# Fitting a Helical Minibinder to the Sigma Factor YlaC

A protein surface that mixes nonpolar and charged groups poses a chemical problem: a binder must cover the hydrophobic side chains without stripping water from neighbouring charges and leaving them unpaired. The helical site considered here, on the bacterial RNA polymerase sigma factor YlaC, is such a surface, with leucines and aromatic rings lying among acidic, basic and neutral polar residues.

The target sequence is: MQAAEQHLLFERWLAEHAAVLHHVVNGFAEGTDRHDLMQELLLAVWRAVPAYRGGAQPSTFIYRVAHNTALTWKRTERNYRRQVDRFEADAWRATHAEPAAGIREREALELLYAQIRRLPPVDRSLILLHLDGVSYAGMAEIHGLTESNVGVKLNRLKQKLTDAMEEMSHELR

The starting design, a 66-residue minibinder that meets the site with two helices, is: DYRRERRRELEEFLAYLESAVSRYSSMLEELGPGSTSPEARYARKLYSIFKDLRDHLKRKLEEEDQ

The two are predicted to dock like this:
């Protein structure tokens, strides 16, 4: 693939599929780390364009590259240990935050992403893909699952997240 | 070494981003500042993304030099 064709395809993907990247970033990082991770994801996708052969949907290919990059970014021995401790500390801070009557939508989304970040990697990925509107077939292809397995896992995960959000709300009083 | 190779990779990406920012800036000038065409919306979206990314990467590379 010529460089000009690579650049045009990458640019089209950003225009049409940026939401997938934002969901991955929010699922793996917070605060200032979000910008750093987004840069890593965009570089990885940009470098991966020549490998795209048109077999998978663009969003599926982009997600695979982004998710694998985010996992690698998280897996360094130093980053893994610090992220586990920070994740638990963030959960405590959100629990002890003084909520105004009626949590703003942005604050509610941050709490939801905090809960998503506590999930095991495959479960986290399924919820993030679901939020982006990826089909069960697309999710199944990405993770080597059946569509039935995806449906069962998603229903369980949605209930688990709903329960966790309700408990967090009661504890905040 | 790994840091040197990584730095070159980031500089290559920065060069691409600078080119992209310039291309979409020129396209927007040609289309006119008030255009609502699909082409103008596309160019504004990409210009915004690439400019933010270019500025962020440039800042990080400058910090590494200090």
């Amino acid at each position: 693939m010529q460089a000009a064709e690579q650049h045009l395809l990458f640019e089209r993907w950003l225009a049409e599929h940026a939401a997938v990247l934002h969901h991955v970033v929010n699922g793996f990082a917070e605060g200032t780390d979000r910008h750093d991770l987004m840069q890593e994801l965009l570089l990885a996708v940009w470098r991966a364009v020549p490998a795209y052969r048109g077999g998978a949907q663009p969003s599926t290919f982009i997600y695979r590259v982004a998710h694998n990059t985010a996992l690698t970014w998280k897996r360094t021995e130093r980053n893994y240990r610090r992220q586990v401790d920070r994740f638990e500390a963030d959960a405590w801070r959100a629990t002890h935050a003084e909520p105004a009557a009626g949590i703003r939508e942005r604050e509610a989304l941050e709490l939801l992403y905090a809960q998503i970040r506590r999930l095991p990697p495959v479960d986290r990925s399924l919820i993030l893909l679901h939020l982006d509107g990826v089909s069960y077939a697309g999710m199944a292809e990405i993770h080597g699952l059946t569509e039935s397995n995806v449906g069962v896992k998603l229903n369980r995960l949605k209930q688990k997240l709903t329960d966790a959000m309700e408990e967090m709300s009661h504890e905040l009083r | 070494d790994y840091r040197r190779e990584r730095r070159r990779e980031l500089e290559e990406f920065l060069a691409y981003l600078e080119s992209a920012v310039s291309r979409y800036s020129s396209m927007l000038e040609e289309l006119g500042p008030g255009s609502t065409s699909p082409e103008a919306r596309y160019a504004r979206k990409l210009y915004s993304i690439f400019k933010d990314l270019r500025d962020h990467l440039k800042r990080k590379l400058e910090e590494e030099d200090q």

Each trial applies its edits to the current lead, the best design so far, and is judged against it. All structures and outcomes are computational predictions assessed at the interface, and none is measured.

## Trial 1. S26A, K45I and L46I

The predicted effect of S26A, K45I and L46I on binding is detrimental. On binder helix 2, K45 lies against target A15 and hydrogen-bonds to its backbone, a bond that an isoleucine side chain cannot make. Binder I46 keeps target E11 and A15 but loses L14, perhaps because it branches closer to the backbone than leucine. Binder position 26 makes no lasting contact, so the helix 2 edits are the likelier cause. The starting design remains the lead.

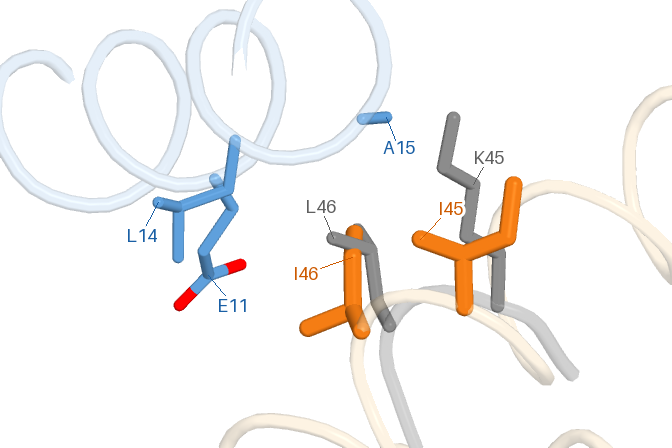
Binder edits L46I and K45I, with old side chains in gray, new ones in orange, and target E11, L14 and A15 in blue. Here and below, any dashes link polar atoms that lie close in one sampled model; a bond that most other predictions lack is treated as absent in the text.

## Trial 2. S22D, K45V and H56N

With S22D, K45V and H56N, the binder is predicted to rank far below the current lead. H56, on binder helix 2, rests against target H35 and Q39 and hydrogen-bonds to D36. The smaller asparagine bonds to H35 but gives up the others. Binder V45 loses target A15, while position 22 stays off the interface. Weaker anchoring at separate points along helix 2 may explain the drop, and the edits are discarded.

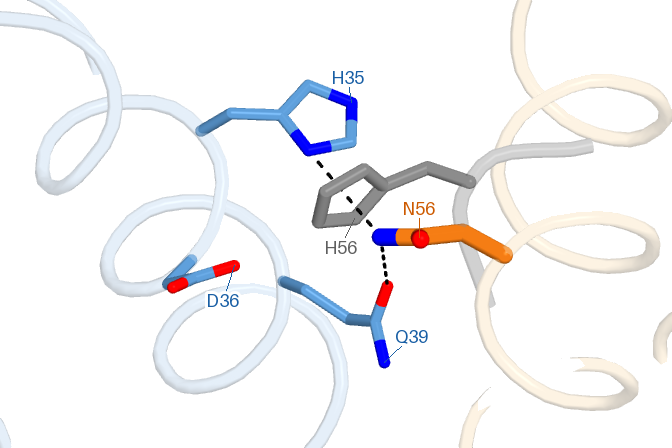
Binder edit H56N beside target H35, D36 and Q39.

## Trial 3. L10Y and K45I

The edits are L10Y and K45I, and the modelled hold on the target is neither tighter nor looser. On binder helix 1, L10 only grazes target L43, whereas tyrosine lies against L43 and E40 and hydrogen-bonds to the latter. Binder K60 also gains a salt bridge to E40, but I45 loses target A15. Gains and losses may cancel, and neither edit is kept.

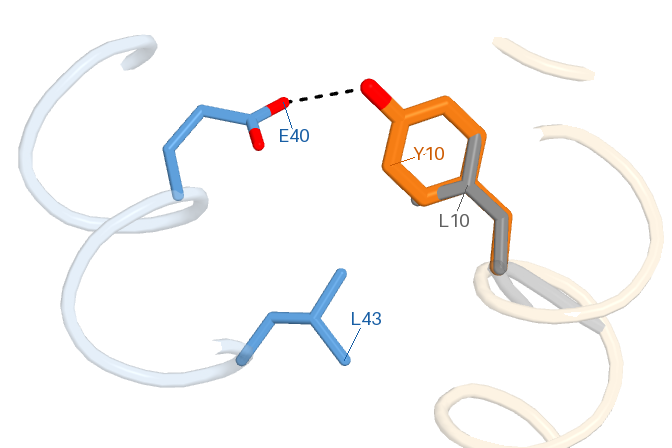
Binder edit L10Y near target E40 and L43, with the old binder laid onto the new pose.

## Trial 4. L53A and E63R

Should L53A and E63R be made, recognition of the target is expected to improve greatly. L53, on binder helix 2, presses against target Q39 and L42, which alanine only brushes. Yet binder I49 now reaches target L42, and binder K60 forms a salt bridge with target E40. The smaller side chain plausibly lets the helix settle more closely. Binder R63 has no steady partner, although its charge could suit the acidic site, so the credit cannot be assigned to either edit alone. Both are carried forward in the new lead.

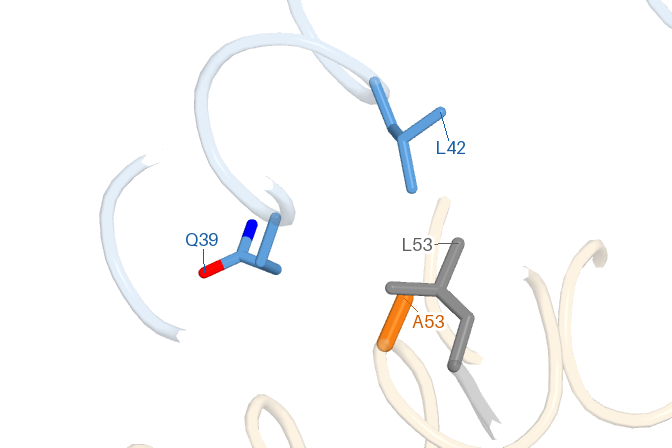
Binder edit L53A beside target Q39 and L42.

## Trial 5. Y16A, Y42V and K60Q

The computed effect of Y16A, Y42V and K60Q on binding is strongly detrimental. Y16, on binder helix 1, spans target H7, F10, E11 and W46 and hydrogen-bonds to E11, whereas alanine retains only H7 and F10. Binder V42 loses target A15, and Q60 trades salt bridges with target D36 and E40 for a hydrogen bond to Q39. The binder also shifts on the site. Lost aromatic packing and lost charge pairing probably both contribute, and the lead is unchanged.

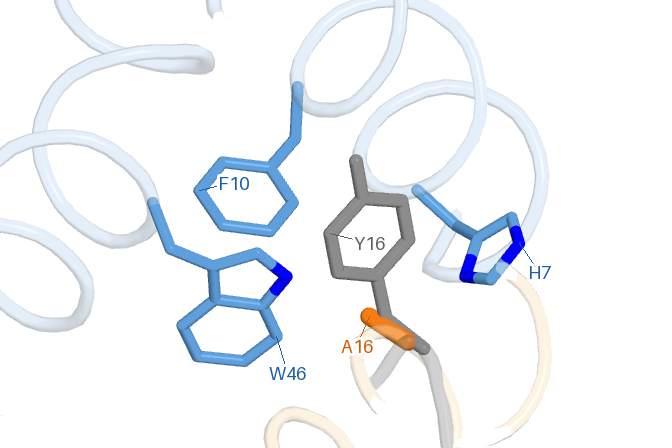
Binder edit Y16A near target H7, F10 and W46, with the old binder laid onto the new pose.

## Trial 6. R6L, E9M and F13Q

With R6L, E9M and F13Q, predicted binding falls far below that of the current lead, which is retained. In the lead, binder R6 and E9 pair with target E40 and R47 respectively, and binder F13 sits among target L42, L43 and W46. The edits remove those charges from helix 1 and offer a polar amide to a hydrophobic patch. The variant cannot be placed reliably, so this explanation is inferred from the old contacts alone.

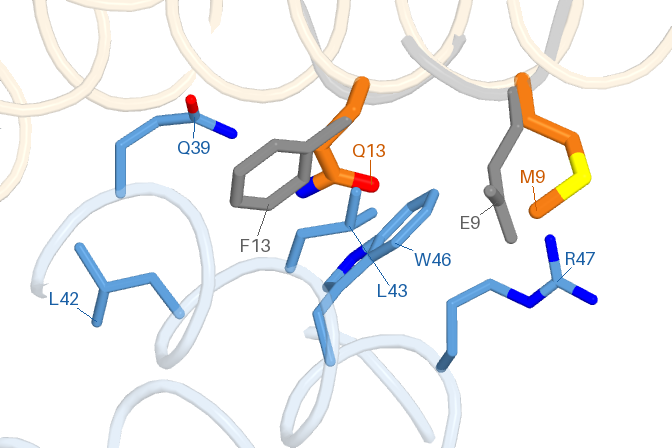
Binder edits F13Q and E9M near target Q39, L42, L43, W46 and R47, with the variant laid onto the earlier pose.

## Trial 7. R7K, E9I and Y24H

The edits R7K, E9I and Y24H leave the predicted grip about the same. Binder I9 cannot form the salt bridge to target R47, but it still lies against L43 and R47, suggesting that nonpolar contact suffices there. Binder H24 loses the tyrosine's hydrogen bond to target E11, and position 7 remains out of contact. These polar links appear dispensable in this combination, but the edits are not adopted.

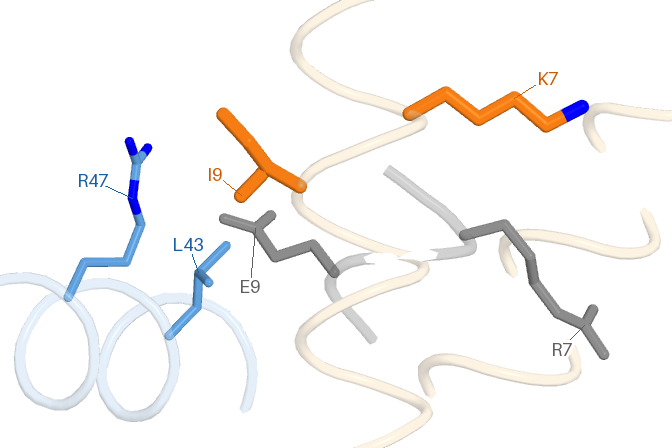
Binder edits E9I and R7K, shown with target L43 and R47.

## Trial 8. E12K, Y16G and L57E

Should E12K, Y16G and L57E be made, recognition is predicted to deteriorate sharply. Binder G16 only skims target H7 and E11, losing F10 and W46, and glycine also tends to destabilize helices. Binder E57 loses the leucine's contact with target Q39. K12 keeps target W46 and gains a backbone hydrogen bond with H7, and the binder moves on the site. As in trial 5, removal of the tyrosine ring is a plausible cause, though not an isolated one. The lead stands.

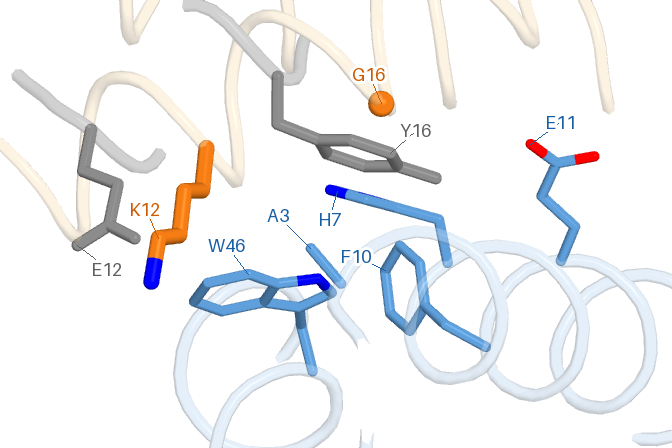
Binder edits Y16G and E12K beside target A3, H7, F10, E11 and W46.

## Trial 9. Y16N, R23H and K60H

The modelled effect of Y16N, R23H and K60H on binding is severely detrimental. No dependable bound arrangement emerges, so only the former contacts can guide interpretation. Asparagine is probably too small to replace binder Y16 against target F10 and W46. Histidine, short and mostly uncharged, is a poor substitute in the salt bridges from binder R23 to target E11 and from binder K60 to target D36 and E40. None of the edits is kept.

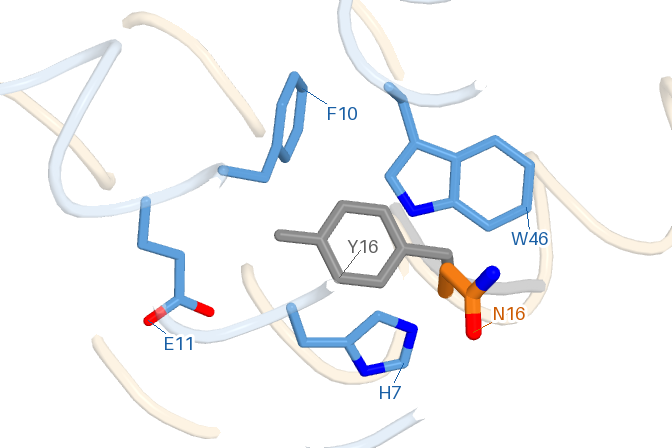
Binder edit Y16N beside target H7, F10, E11 and W46.

## Trial 10. E9I, L10Y and Y42S

With E9I, L10Y and Y42S, the binder is predicted to rank above the current lead. Binder I9 preserves contact with target L43 and R47, while Y10 covers L43 and E40 and hydrogen-bonds to E40. The salt bridges from binder positions 6 and 9 disappear, S42 scarcely reaches target A15, and binder L46 loses target E11. Fuller burial of L43 may outweigh these losses. However, L10Y and E9I each appear in an earlier neutral trial, so the benefit may depend on context. All three edits enter the new lead.

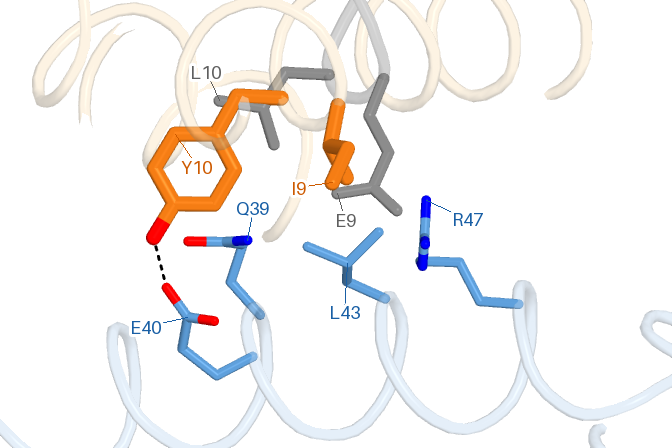
Binder edits E9I and L10Y beside target Q39, E40, L43 and R47.

## Trial 11. I9V and F50L

The edits are I9V and F50L, and the computed hold is essentially unchanged. Binder V9 touches the same target residues as isoleucine. On helix 2, L50 keeps target L14 but loses the ring's contacts with F10 and E11, while binder L46 regains E11. Somewhat smaller hydrophobic residues thus seem tolerated at these positions, though the lead stays as it is.

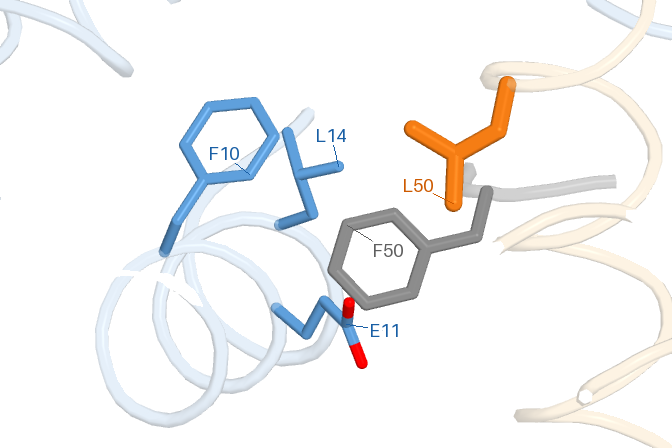
Binder edit F50L beside target F10, E11 and L14.

## Trial 12. F13V, R23N and R63D

If F13V, R23N and R63D are made, recognition is expected to worsen greatly. The variant has no trustworthy placement on the target. Valine probably cannot fill the space that binder F13 occupies against target L42, L43 and W46, and N23 lacks the charge to pair with target E11. Binder D63 also adds negative charge toward an already acidic partner. These possible costs cannot be separated, and the edits are dropped.

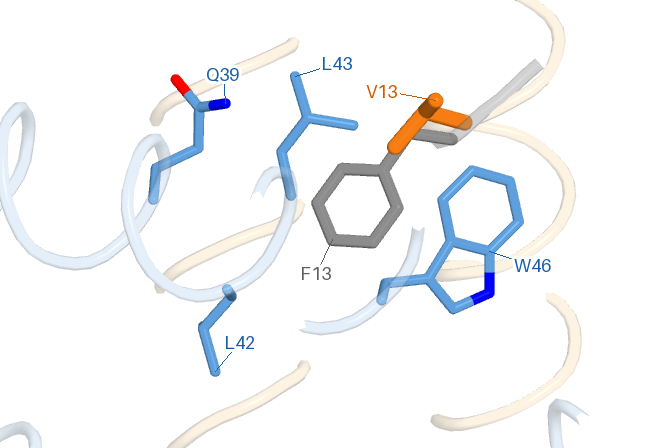
Binder edit F13V near target Q39, L42, L43 and W46, with the variant laid onto the earlier pose.

## Trial 13. Y10R, L57S and R63N

The predicted effect of Y10R, L57S and R63N on binding is unfavorable. Binder R10 forms a salt bridge with target E40 and still touches L43, and S57 still meets target Q39. However, binder I9 loses L43, and K60 loses its hydrogen bond to Q39. Position 63 remains without a partner. The new ion pair apparently does not repay the loss of nonpolar surface, and the lead is retained.

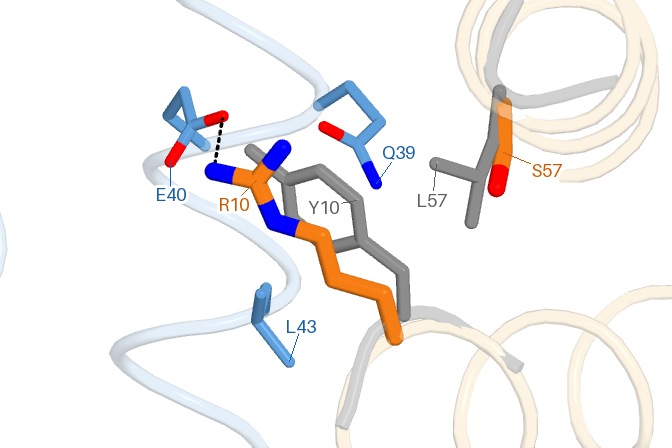
Binder edits Y10R and L57S beside target Q39, E40 and L43.

## Trial 14. F13Y, L46N and K60D

With F13Y, L46N and K60D, modelled binding ranks far below that of the current lead. Binder Y13 keeps target L43 and W46 but loses L42, perhaps because its hydroxyl is awkward to bury. The polar N46 gives up close packing against target L14 and A15. Binder D60 loses target D36, Q39 and E40, where like charges would repel it, and Y10 also parts from E40. A new hydrogen bond from binder D52 to target H35 does not appear to compensate, and the edits are discarded.

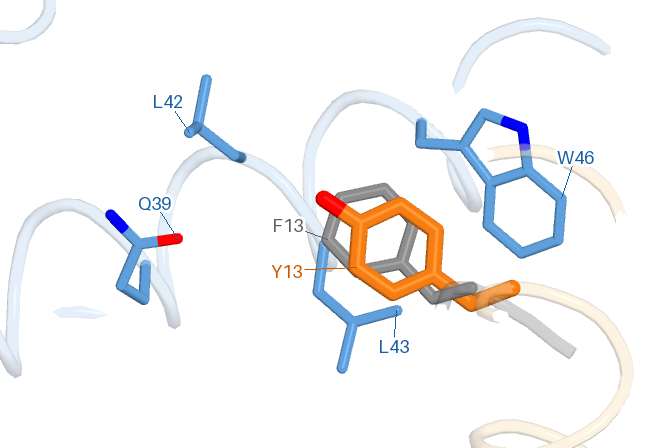
Binder edit F13Y beside target Q39, L42, L43 and W46.

## Trial 15. F13L, A53T and H56T

The edits are F13L, A53T and H56T, and the predicted hold is much looser. The bound geometry is too uncertain to give new contacts. Leucine keeps binder position 13 hydrophobic but lacks the broad ring, and threonine at 53 adds bulk opposite target Q39. At 56, threonine may be too short to reach target D36. Any of these could be responsible, and the lead is unchanged.

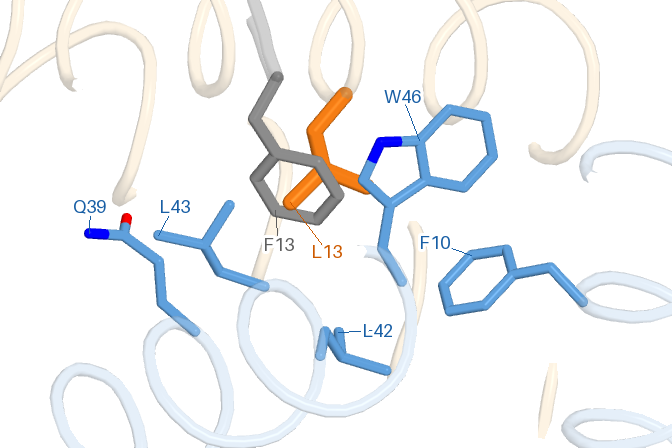
Binder edit F13L beside target F10, Q39, L42, L43 and W46.

## Trial 16. K45M, L46M and K60A

Should K45M, L46M and K60A be made, recognition is predicted to deteriorate. The flexible methionines find partners, with binder M45 against target A15 and A18, and M46 against E11, L14 and A15. Yet the hydrogen bond from position 45 to the target backbone is gone, and binder A60 cannot engage target D36, Q39 or E40. The lost polar interactions probably outweigh the added packing, and the edits are not kept.

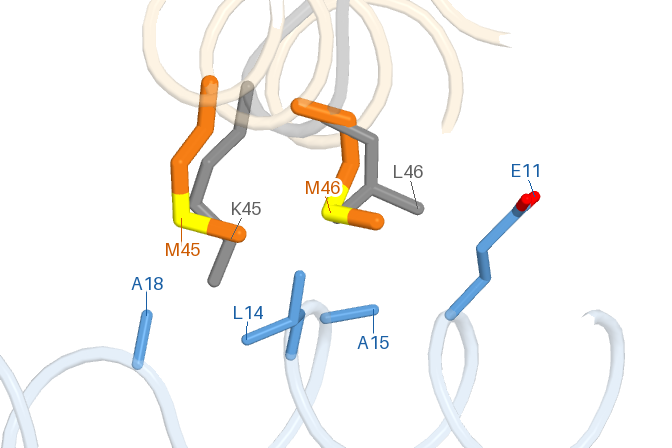
Binder edits L46M and K45M beside target E11, L14, A15 and A18.

## Trial 17. D1G, L46I and D52P

The computed effect of D1G, L46I and D52P on binding is neutral. Binder I46 exchanges target L14 and A15 for E11. Position 1, in the binder's terminal loop, and position 52, in helix 2, make no steady contact before or after. Proline usually strains a helix, and the contacts do not explain why it is tolerated here. The lead remains in place.

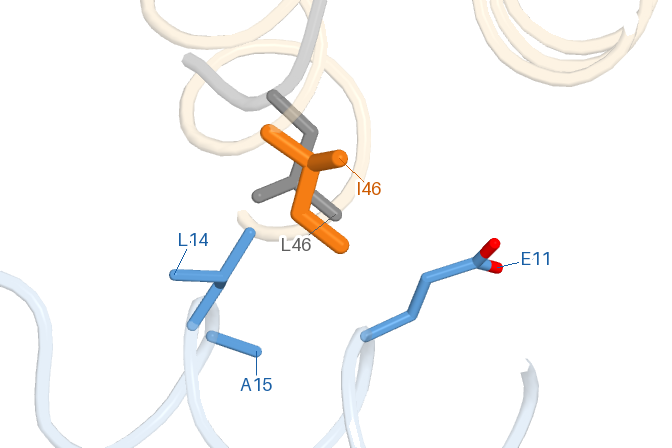
Binder edit L46I beside target E11, L14 and A15.

## Trial 18. A15V, K45I and L46I

With A15V, K45I and L46I, the binder is predicted to rank alongside the current lead. The binder's own position 15 is off the interface. I45 loses the hydrogen bond to the backbone of target A15, and I46 loses target L14, while binder D52 gains a hydrogen bond to target H35. The same helix 2 edits accompany a decline in trial 1, so their cost may depend on the surrounding sequence. The edits are not adopted.

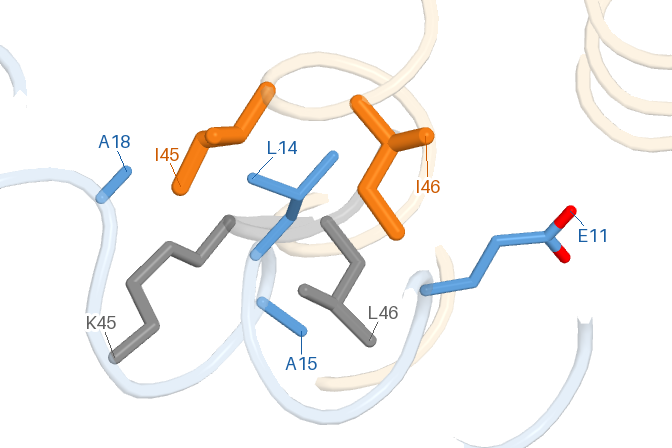
Binder edits L46I and K45I beside target E11, L14, A15 and A18.

## The final design and what the site favors

The best design is the lead from trial 10, which carries E9I, L10Y, Y42S, L53A and E63R. It is predicted to bind far better than the starting design, and its interface is modelled with confidence.

Its sequence is: DYRRERRRIYEEFLAYLESAVSRYSSMLEELGPGSTSPEARSARKLYSIFKDARDHLKRKLEREDQ

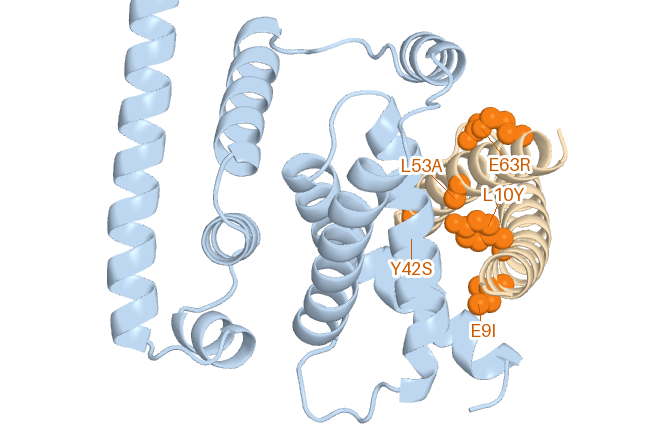
The final complex, with the target in pale blue, the binder in pale orange, and side chains that differ from the start as orange spheres.

The predictions favor aromatic anchors on binder helix 1: phenylalanine at 13 against target L42, L43 and W46, and tyrosine at 16 against target H7, F10, E11 and W46. Every variant that replaces either fares far worse, although always in the company of other edits. Nearby, the favored combination has a branched hydrophobic residue at binder position 9 and a tyrosine at 10, which covers target L43 while bonding to E40. Binder R23 supplies a countercharge for target E11.

On helix 2, the predictions favor a small residue at 53 and leucine at 57 opposite target Q39, histidine at 56 to bond with target D36, and lysine at 60 to pair with D36 and E40. Binder positions 24, 42, 45, 46 and 50 appear more tolerant. The changes to avoid are those that shrink or add polarity to the aromatic anchors, restore bulk at 53, or remove the positive charges facing the target's acids.